# Mutating a nanobody against an acyl carrier protein

An exposed valine, bordered by glutamates along one helix, marks the binding site on this acyl carrier protein from Actinomycetes. Every structure and outcome here is computed rather than measured.

Target sequence: MGTAEHTADVPPTDHLSGLIAEVLGVSGAELAEDAGPGVHEAWTSLKHIEVVVVLEEHYGVALSSREIRGITSIAGLRELLVAKGVAS

Starting nanobody: QVQLQESGGGLVQPGGSLRLSCAASGRTSGILIMSWFRQAPGKEREFVATARVRDGFTFYADSVQGRFTVSRDNAKNTVYLQMNSLKPEDTAVYYCAIFRRDESGRYSTYWGQGTQVTVSS

Numbering runs sequentially along each chain, not by an antibody scheme. Each design mutates the running best, initially the starting nanobody, in its binding loops CDR1, CDR2 and CDR3.

## Design 1: F99K

Phe99 in CDR3 rests against target Glu50, Val53 and Val54. F99K would impair predicted recognition of the target. True?

Result: True, predicted recognition suffers, and no reliable pose emerges. Lysine could pair with a glutamate, but probably covers the valines less well than a flat, nonpolar ring.

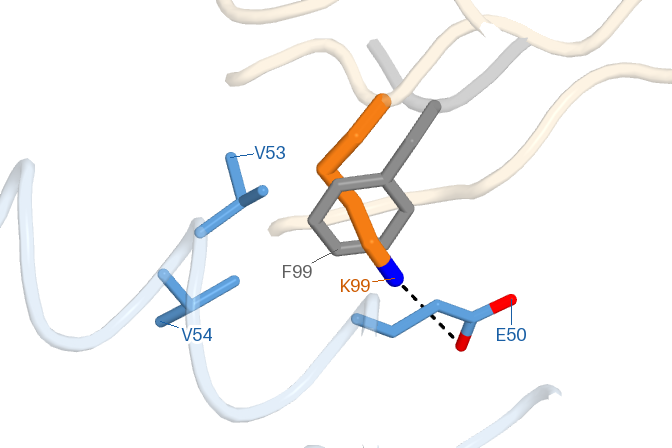
F99K, with the old side chain gray, the new one orange, and target Glu50, Val53 and Val54 blue. Each close-up shows one of several predicted models, with close polar atoms joined by dashes; the text counts only contacts that most of the models share.

## Design 2: I33F

Ile33 in CDR1 touches target Val53. Rate the predicted effect of I33F: helps, hurts, or neutral?

Result: Helps, and this becomes the running best. The ring keeps the valine contact, binder Arg52 settles against target Glu56 and Ala62, and binder Phe99 trades target Val54 for Leu46. The larger side chain may seat its neighbors more snugly.

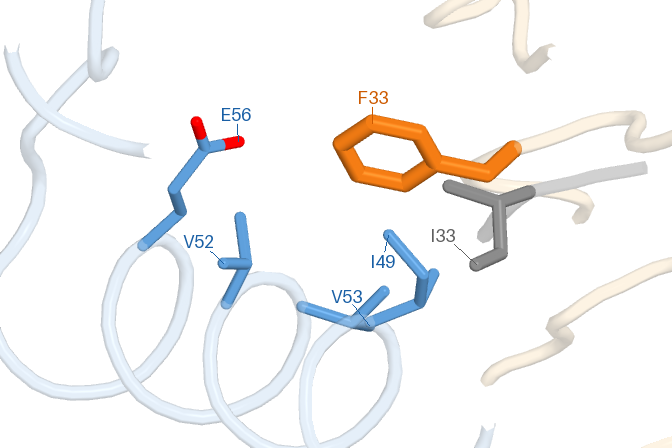
I33F beside target Ile49, Val52, Val53 and Glu56.

## Design 3: R52L

Arg52 in CDR2 lies along target Glu56 and Ala62, forming a salt bridge to that glutamate and a hydrogen bond to the backbone of target Leu63. Which tag fits the R52L prediction: better, worse, or tie?

Result: Tie, so the arginine stays. Leucine meets target Val53, while binder Phe33 gains target Leu46, Ile49 and Glu50. This new packing may offset the lost polar bonds and the contacts that binder Phe47 and Phe99 give up.

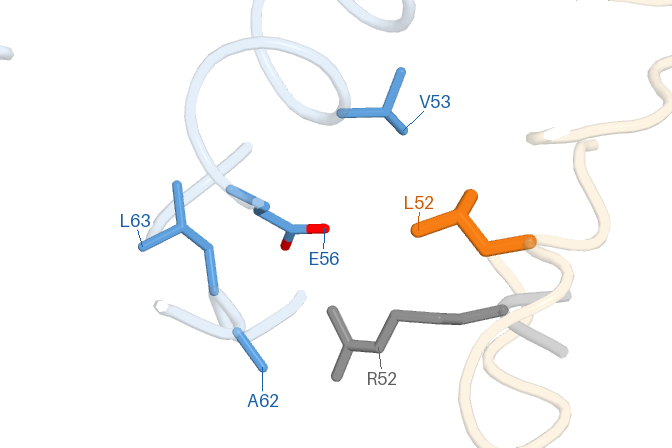
R52L with target Val53, Glu56, Ala62 and Leu63.

## Design 4: L32R, R52N, Y107I

Binder Leu32 and Tyr107 both touch target Val53 and Glu57, with the tyrosine also reaching Val54. Binder Arg52 pairs with target Glu56. In the model, do L32R, R52N and Y107I tighten or loosen the complex?

Result: They loosen the modelled complex greatly, leaving no dependable pose. Losing a salt bridge along with cover for the valines is a plausible cause, though no single mutation can be blamed.

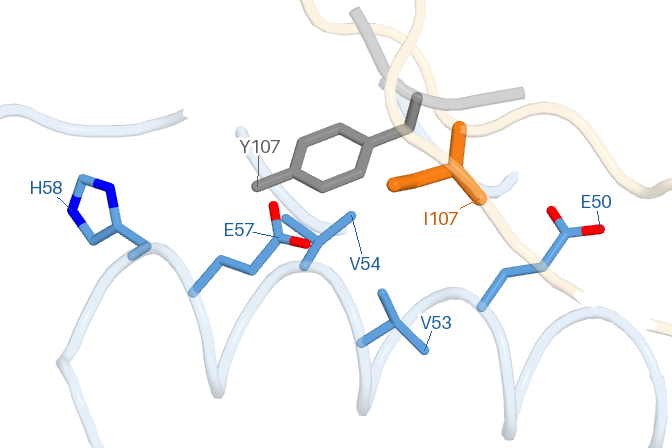
Y107I facing target Glu50, Val53, Val54, Glu57 and His58.

## Design 5: F57W

Phe57 in CDR2 lies over target Ser64, Ser65 and Ile68. What does F57W do to predicted affinity?

Result: It lowers predicted affinity sharply, and the binder's placement becomes uncertain. Tryptophan is still aromatic, so its double ring may simply be too bulky here.

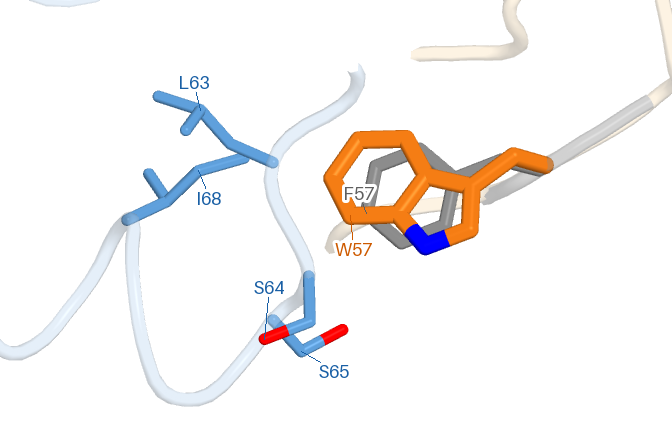
F57W laid onto the earlier pose, near target Leu63, Ser64, Ser65 and Ile68.

## Design 6: L32F, F57V, R101N

Binder Leu32 touches target Val53 and Glu57, binder Phe57 covers target Ser64, Ser65 and Ile68, and binder Arg101 forms a salt bridge with target Glu57. L32F, F57V and R101N would impair predicted recognition. True?

Result: True, predicted recognition is badly impaired. The new phenylalanine and asparagine make no lasting contact, and the valine only grazes target Leu63 and Ser65. Lost packing and lost charge pairing may both contribute.

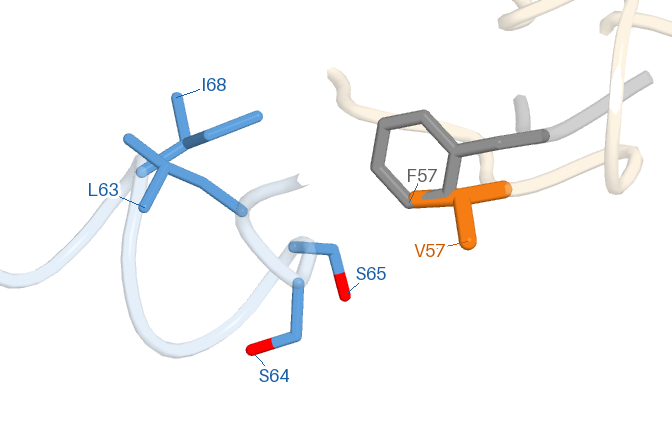
F57V next to target Leu63, Ser64, Ser65 and Ile68.

## Design 7: F33L, F99A, Y107W

Binder Phe33, Phe99 and Tyr107 surround target Val53, with Phe99 also spanning target Leu46, Ile49 and Glu50. Rate F33L, F99A and Y107W in the prediction: helps, hurts, or neutral?

Result: Hurts severely, with no convincing pose. Alanine probably leaves a hollow over the helix, but the other mutations may share responsibility.

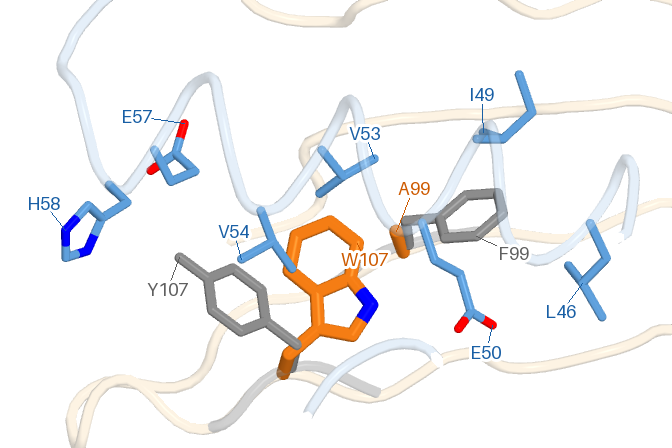
Y107W and F99A laid onto the earlier pose, along target residues including Leu46, Ile49, Val53 and Glu57.

## Design 8: F59W, F99W, T109R

Binder Phe59 contacts target Ser65, Ile68 and Arg69. Binder Phe99 spans target Leu46, Ile49, Glu50 and Val53, and binder Thr109 hydrogen-bonds to that glutamate. Is the F59W, F99W, T109R variant predicted to be better, worse, or a tie?

Result: Far worse, and its pose is unresolved. Enlarging all three side chains may crowd surfaces that already fit closely.

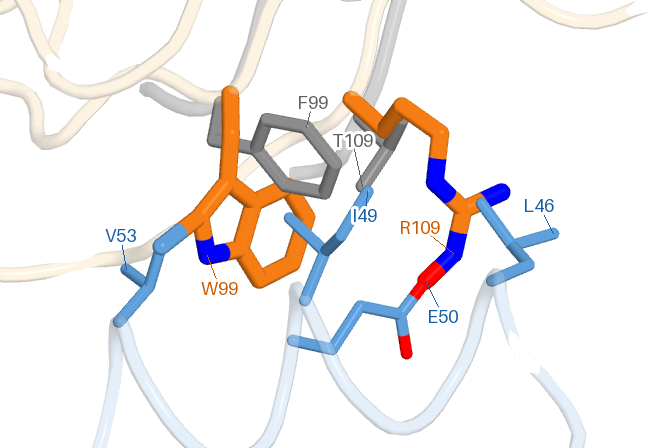
F99W and T109R beside target Leu46, Ile49, Glu50 and Val53.

## Design 9: F33Y

Binder Phe33 leans on target Val53. In the model, does F33Y tighten or loosen the complex?

Result: It tightens the modelled complex and becomes the running best. Tyrosine keeps the valine contact and both touches and hydrogen-bonds to target Glu56. Binder Arg52 no longer lies along that glutamate but retains its salt bridge. A ring tipped with a hydroxyl seems to suit this border between nonpolar and acidic surface.

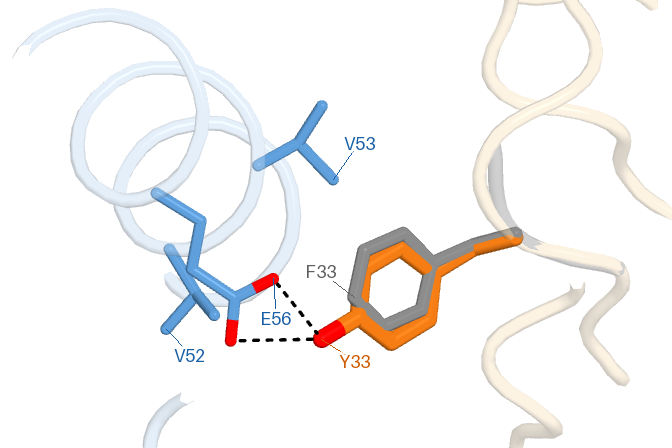
F33Y with target Val52, Val53 and Glu56.

## Design 10: F57I

Binder Phe57 still covers target Ser64, Ser65 and Ile68. What does F57I do to predicted affinity?

Result: It lowers predicted affinity. Isoleucine reaches only target Ser64, and a new backbone hydrogen bond from binder Thr58 to target Ser65 does not make up the difference. A branched side chain apparently cannot span this patch as a phenyl ring does.

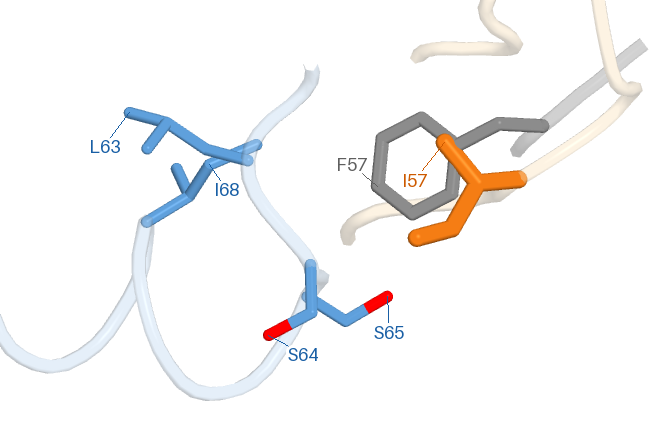
F57I near target Leu63, Ser64, Ser65 and Ile68.

## Design 11: R52Y

Binder Arg52 engages target Glu56, Ala62 and the Leu63 backbone. R52Y would impair predicted recognition. True?

Result: True, the predicted loss is large, and no trustworthy pose remains. Since leucine is tolerated in design 3, lost charge alone is an unlikely explanation. The rigid ring may fit poorly, particularly with tyrosine now at binder position 33.

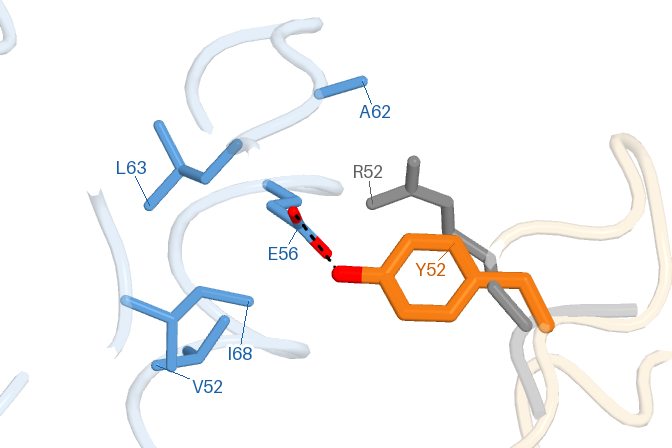
R52Y among target Val52, Glu56, Ala62, Leu63 and Ile68.

## Design 12: F57S, F59V, T109S

Binder Phe57 and Phe59 together cover target Ser64, Ser65, Ile68 and Arg69, while binder Thr109 bonds to target Glu50. Rate the predicted effect of F57S, F59V and T109S: helps, hurts, or neutral?

Result: Hurts greatly. Binder Ser57 loses touch, Val59 keeps only target Ser65 and Ile68, and binder Ser109 just brushes the glutamate. The backbone hydrogen bond from binder Tyr60 to target Arg69 also disappears. Removing both rings is the likeliest cause, though it is not isolated here.

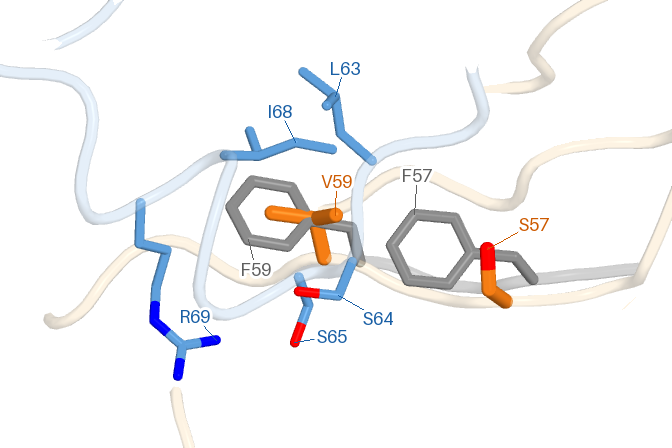
F59V and F57S opposite target Leu63, Ser64, Ser65, Ile68 and Arg69.

## Design 13: L32Q

Leu32 in CDR1 sits against target Val53 and Glu57. Which tag fits the L32Q prediction: better, worse, or tie?

Result: Worse, by a wide margin. Glutamine only skims those residues. Its polar amide is probably a poor partner for the valine and the glutamate's hydrocarbon stem.

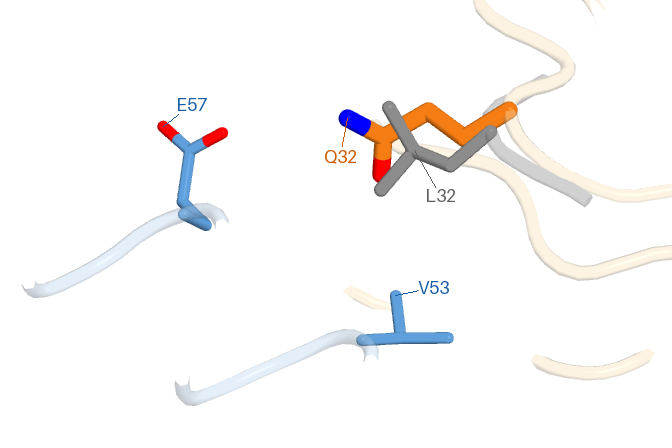
L32Q beside target Val53 and Glu57.

## Design 14: S29D

Ser29 in CDR1 has no consistent contact with the target. In the model, does S29D tighten or loosen the complex?

Result: Neither; the modelled complex is about the same, and the mutation is not kept. Aspartate also stays clear, presumably too far away for the target's glutamates to repel it much.

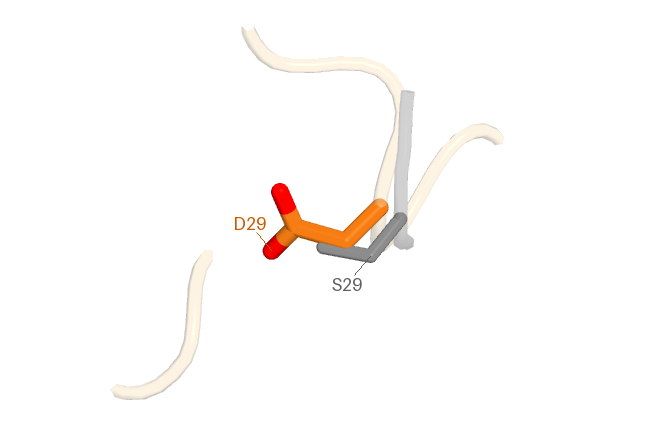
S29D, with no target residue close enough to draw.

## Design 15: L32I, Y33Q, R52V

Binder Leu32 and Tyr33 share target Val53, while binder Tyr33 and Arg52 bond to target Glu56. What do L32I, Y33Q and R52V do to predicted affinity?

Result: They lower predicted affinity steeply, and the pose shifts. The new residues meet only target Val53, the isoleucine faintly, and binder Phe37, Phe47 and Phe57 lose contacts too. Giving up the bonds to the glutamate may let the binder slide.

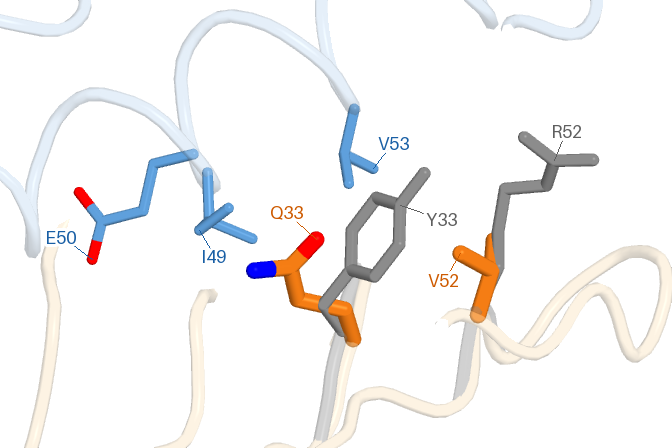
Y33Q and R52V near target Ile49, Glu50 and Val53, with the old binder laid onto the new pose.

## Design 16: Y33K, R52I, T109K

Binder Tyr33 and Arg52 hold target Glu56, and binder Thr109 bonds to target Glu50. Y33K, R52I and T109K would impair predicted recognition. True?

Result: True, predicted recognition falls drastically, without a credible pose. Lysines complement the acidic helix in charge, but that seemingly cannot replace the fit of the residues removed.

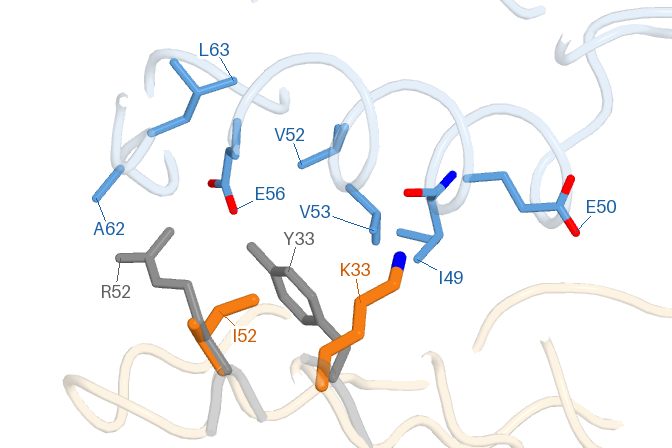
Y33K and R52I laid onto the earlier pose, near target residues including Glu50, Val53, Glu56 and Leu63.

## Design 17: Y33F, D102I, T109S

Binder Tyr33 touches target Val53 and bonds to Glu56, binder Asp102 makes no lasting contact, and binder Thr109 bonds to target Glu50. Rate Y33F, D102I and T109S in the prediction: helps, hurts, or neutral?

Result: Helps, and all three enter the running best. Binder Phe33 touches target Val53 and Glu56 without the hydrogen bond, while binder Ile102 and Ser109 make no stable contact. Binder Tyr107 now bonds to target Glu50, and binder Arg45 and Arg52 settle against target Leu46 and Glu56, respectively. Some packing is lost, including that of binder Leu32 on target Val53. The contacts do not clearly explain the gain, and no one mutation can take the credit.

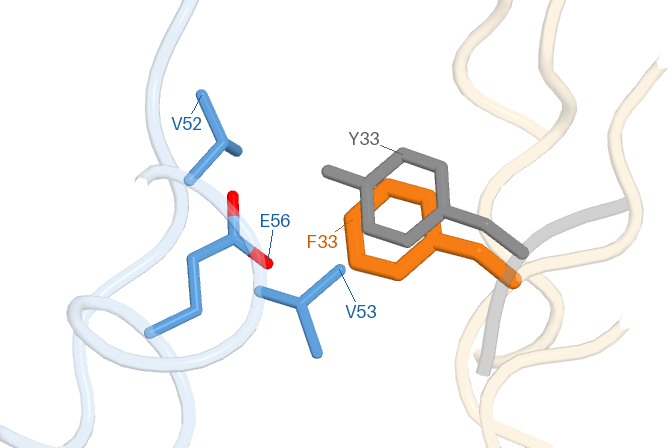
Y33F with target Val52, Val53 and Glu56.

## Design 18: L32F, R52K, F59I

Binder Leu32 touches target Glu57, binder Arg52 engages target Glu56, Ala62 and Leu63, and binder Phe59 covers target Ile49, Ser65, Ile68 and Arg69. Is the L32F, R52K, F59I variant predicted to be better, worse, or a tie?

Result: Much worse, with no settled pose. Each mutation preserves charge or nonpolar character, which suggests that shape matters at one or more of these positions.

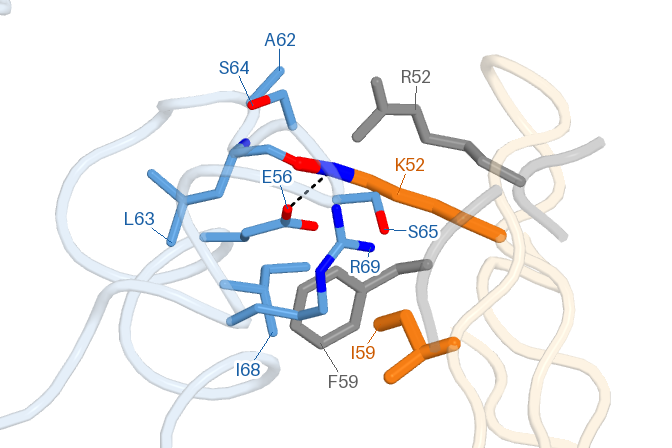
R52K and F59I facing target residues including Glu56, Leu63, Ser65, Ile68 and Arg69.

## Design 19: I31T, M34D, R100M

Binder Ile31, Met34 and Arg100 make no persistent target contact. In the model, do I31T, M34D and R100M tighten or loosen the complex?

Result: Neither; the modelled complex is essentially unchanged, and the running best stands. The replacements also stay off the interface, which probably explains the tie.

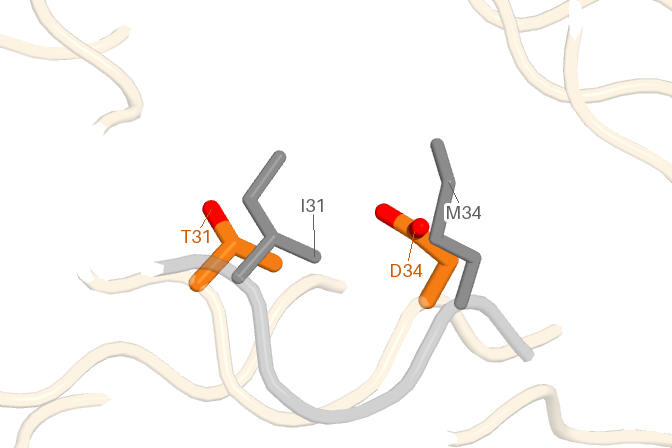
I31T and M34D, with no target residue near enough to show.

## The overall best design

Design 17 is the overall best. It carries I33F, D102I and T109S, has a confidently modelled interface, and is predicted to bind far better than the starting nanobody.

Final sequence: QVQLQESGGGLVQPGGSLRLSCAASGRTSGILFMSWFRQAPGKEREFVATARVRDGFTFYADSVQGRFTVSRDNAKNTVYLQMNSLKPEDTAVYYCAIFRRIESGRYSSYWGQGTQVTVSS

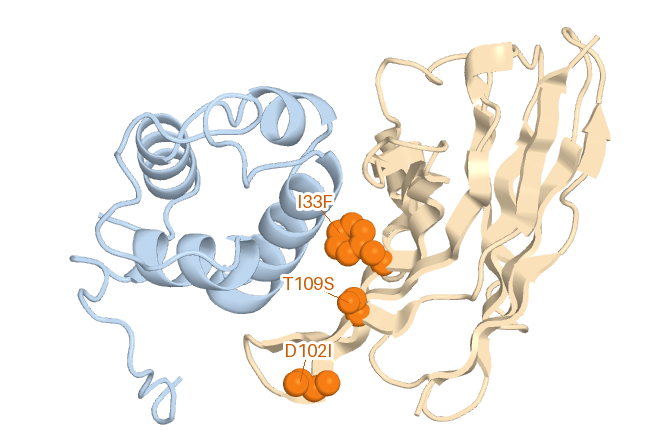
The final complex, with the target pale blue, the binder pale orange, and side chains that differ from the start as orange spheres.

## What this target wants from a binder

The predictions favor aromatic cover around target Val53, supplied by binder Phe99, Tyr107 and a ring at position 33. Tyrosine beats phenylalanine there as a single mutation, although the best design has phenylalanine alongside two CDR3 changes. At binder position 32, leucine is strongly favored over glutamine.

Binder Phe57 and Phe59 cover a second patch around target Ser65 and Ile68, and phenylalanine outperforms both isoleucine and tryptophan at binder position 57. The binder's framework residues Phe37, Arg45, Phe47 and Trp111, never mutated here, cover the area around target Leu46 and Ile49.

Polar partners line the edges: binder Arg52, Arg101, Tyr107 and Asp62 meet target Glu56, Glu57, Glu50 and Arg69, respectively. Binder position 52 tolerates leucine in the one setting tried, but fares badly with tyrosine.

The predictions disfavor trading contact rings for small or charged residues, enlarging them to tryptophan, or adding positive charge at the expense of packing, though much of that evidence comes from combined mutations.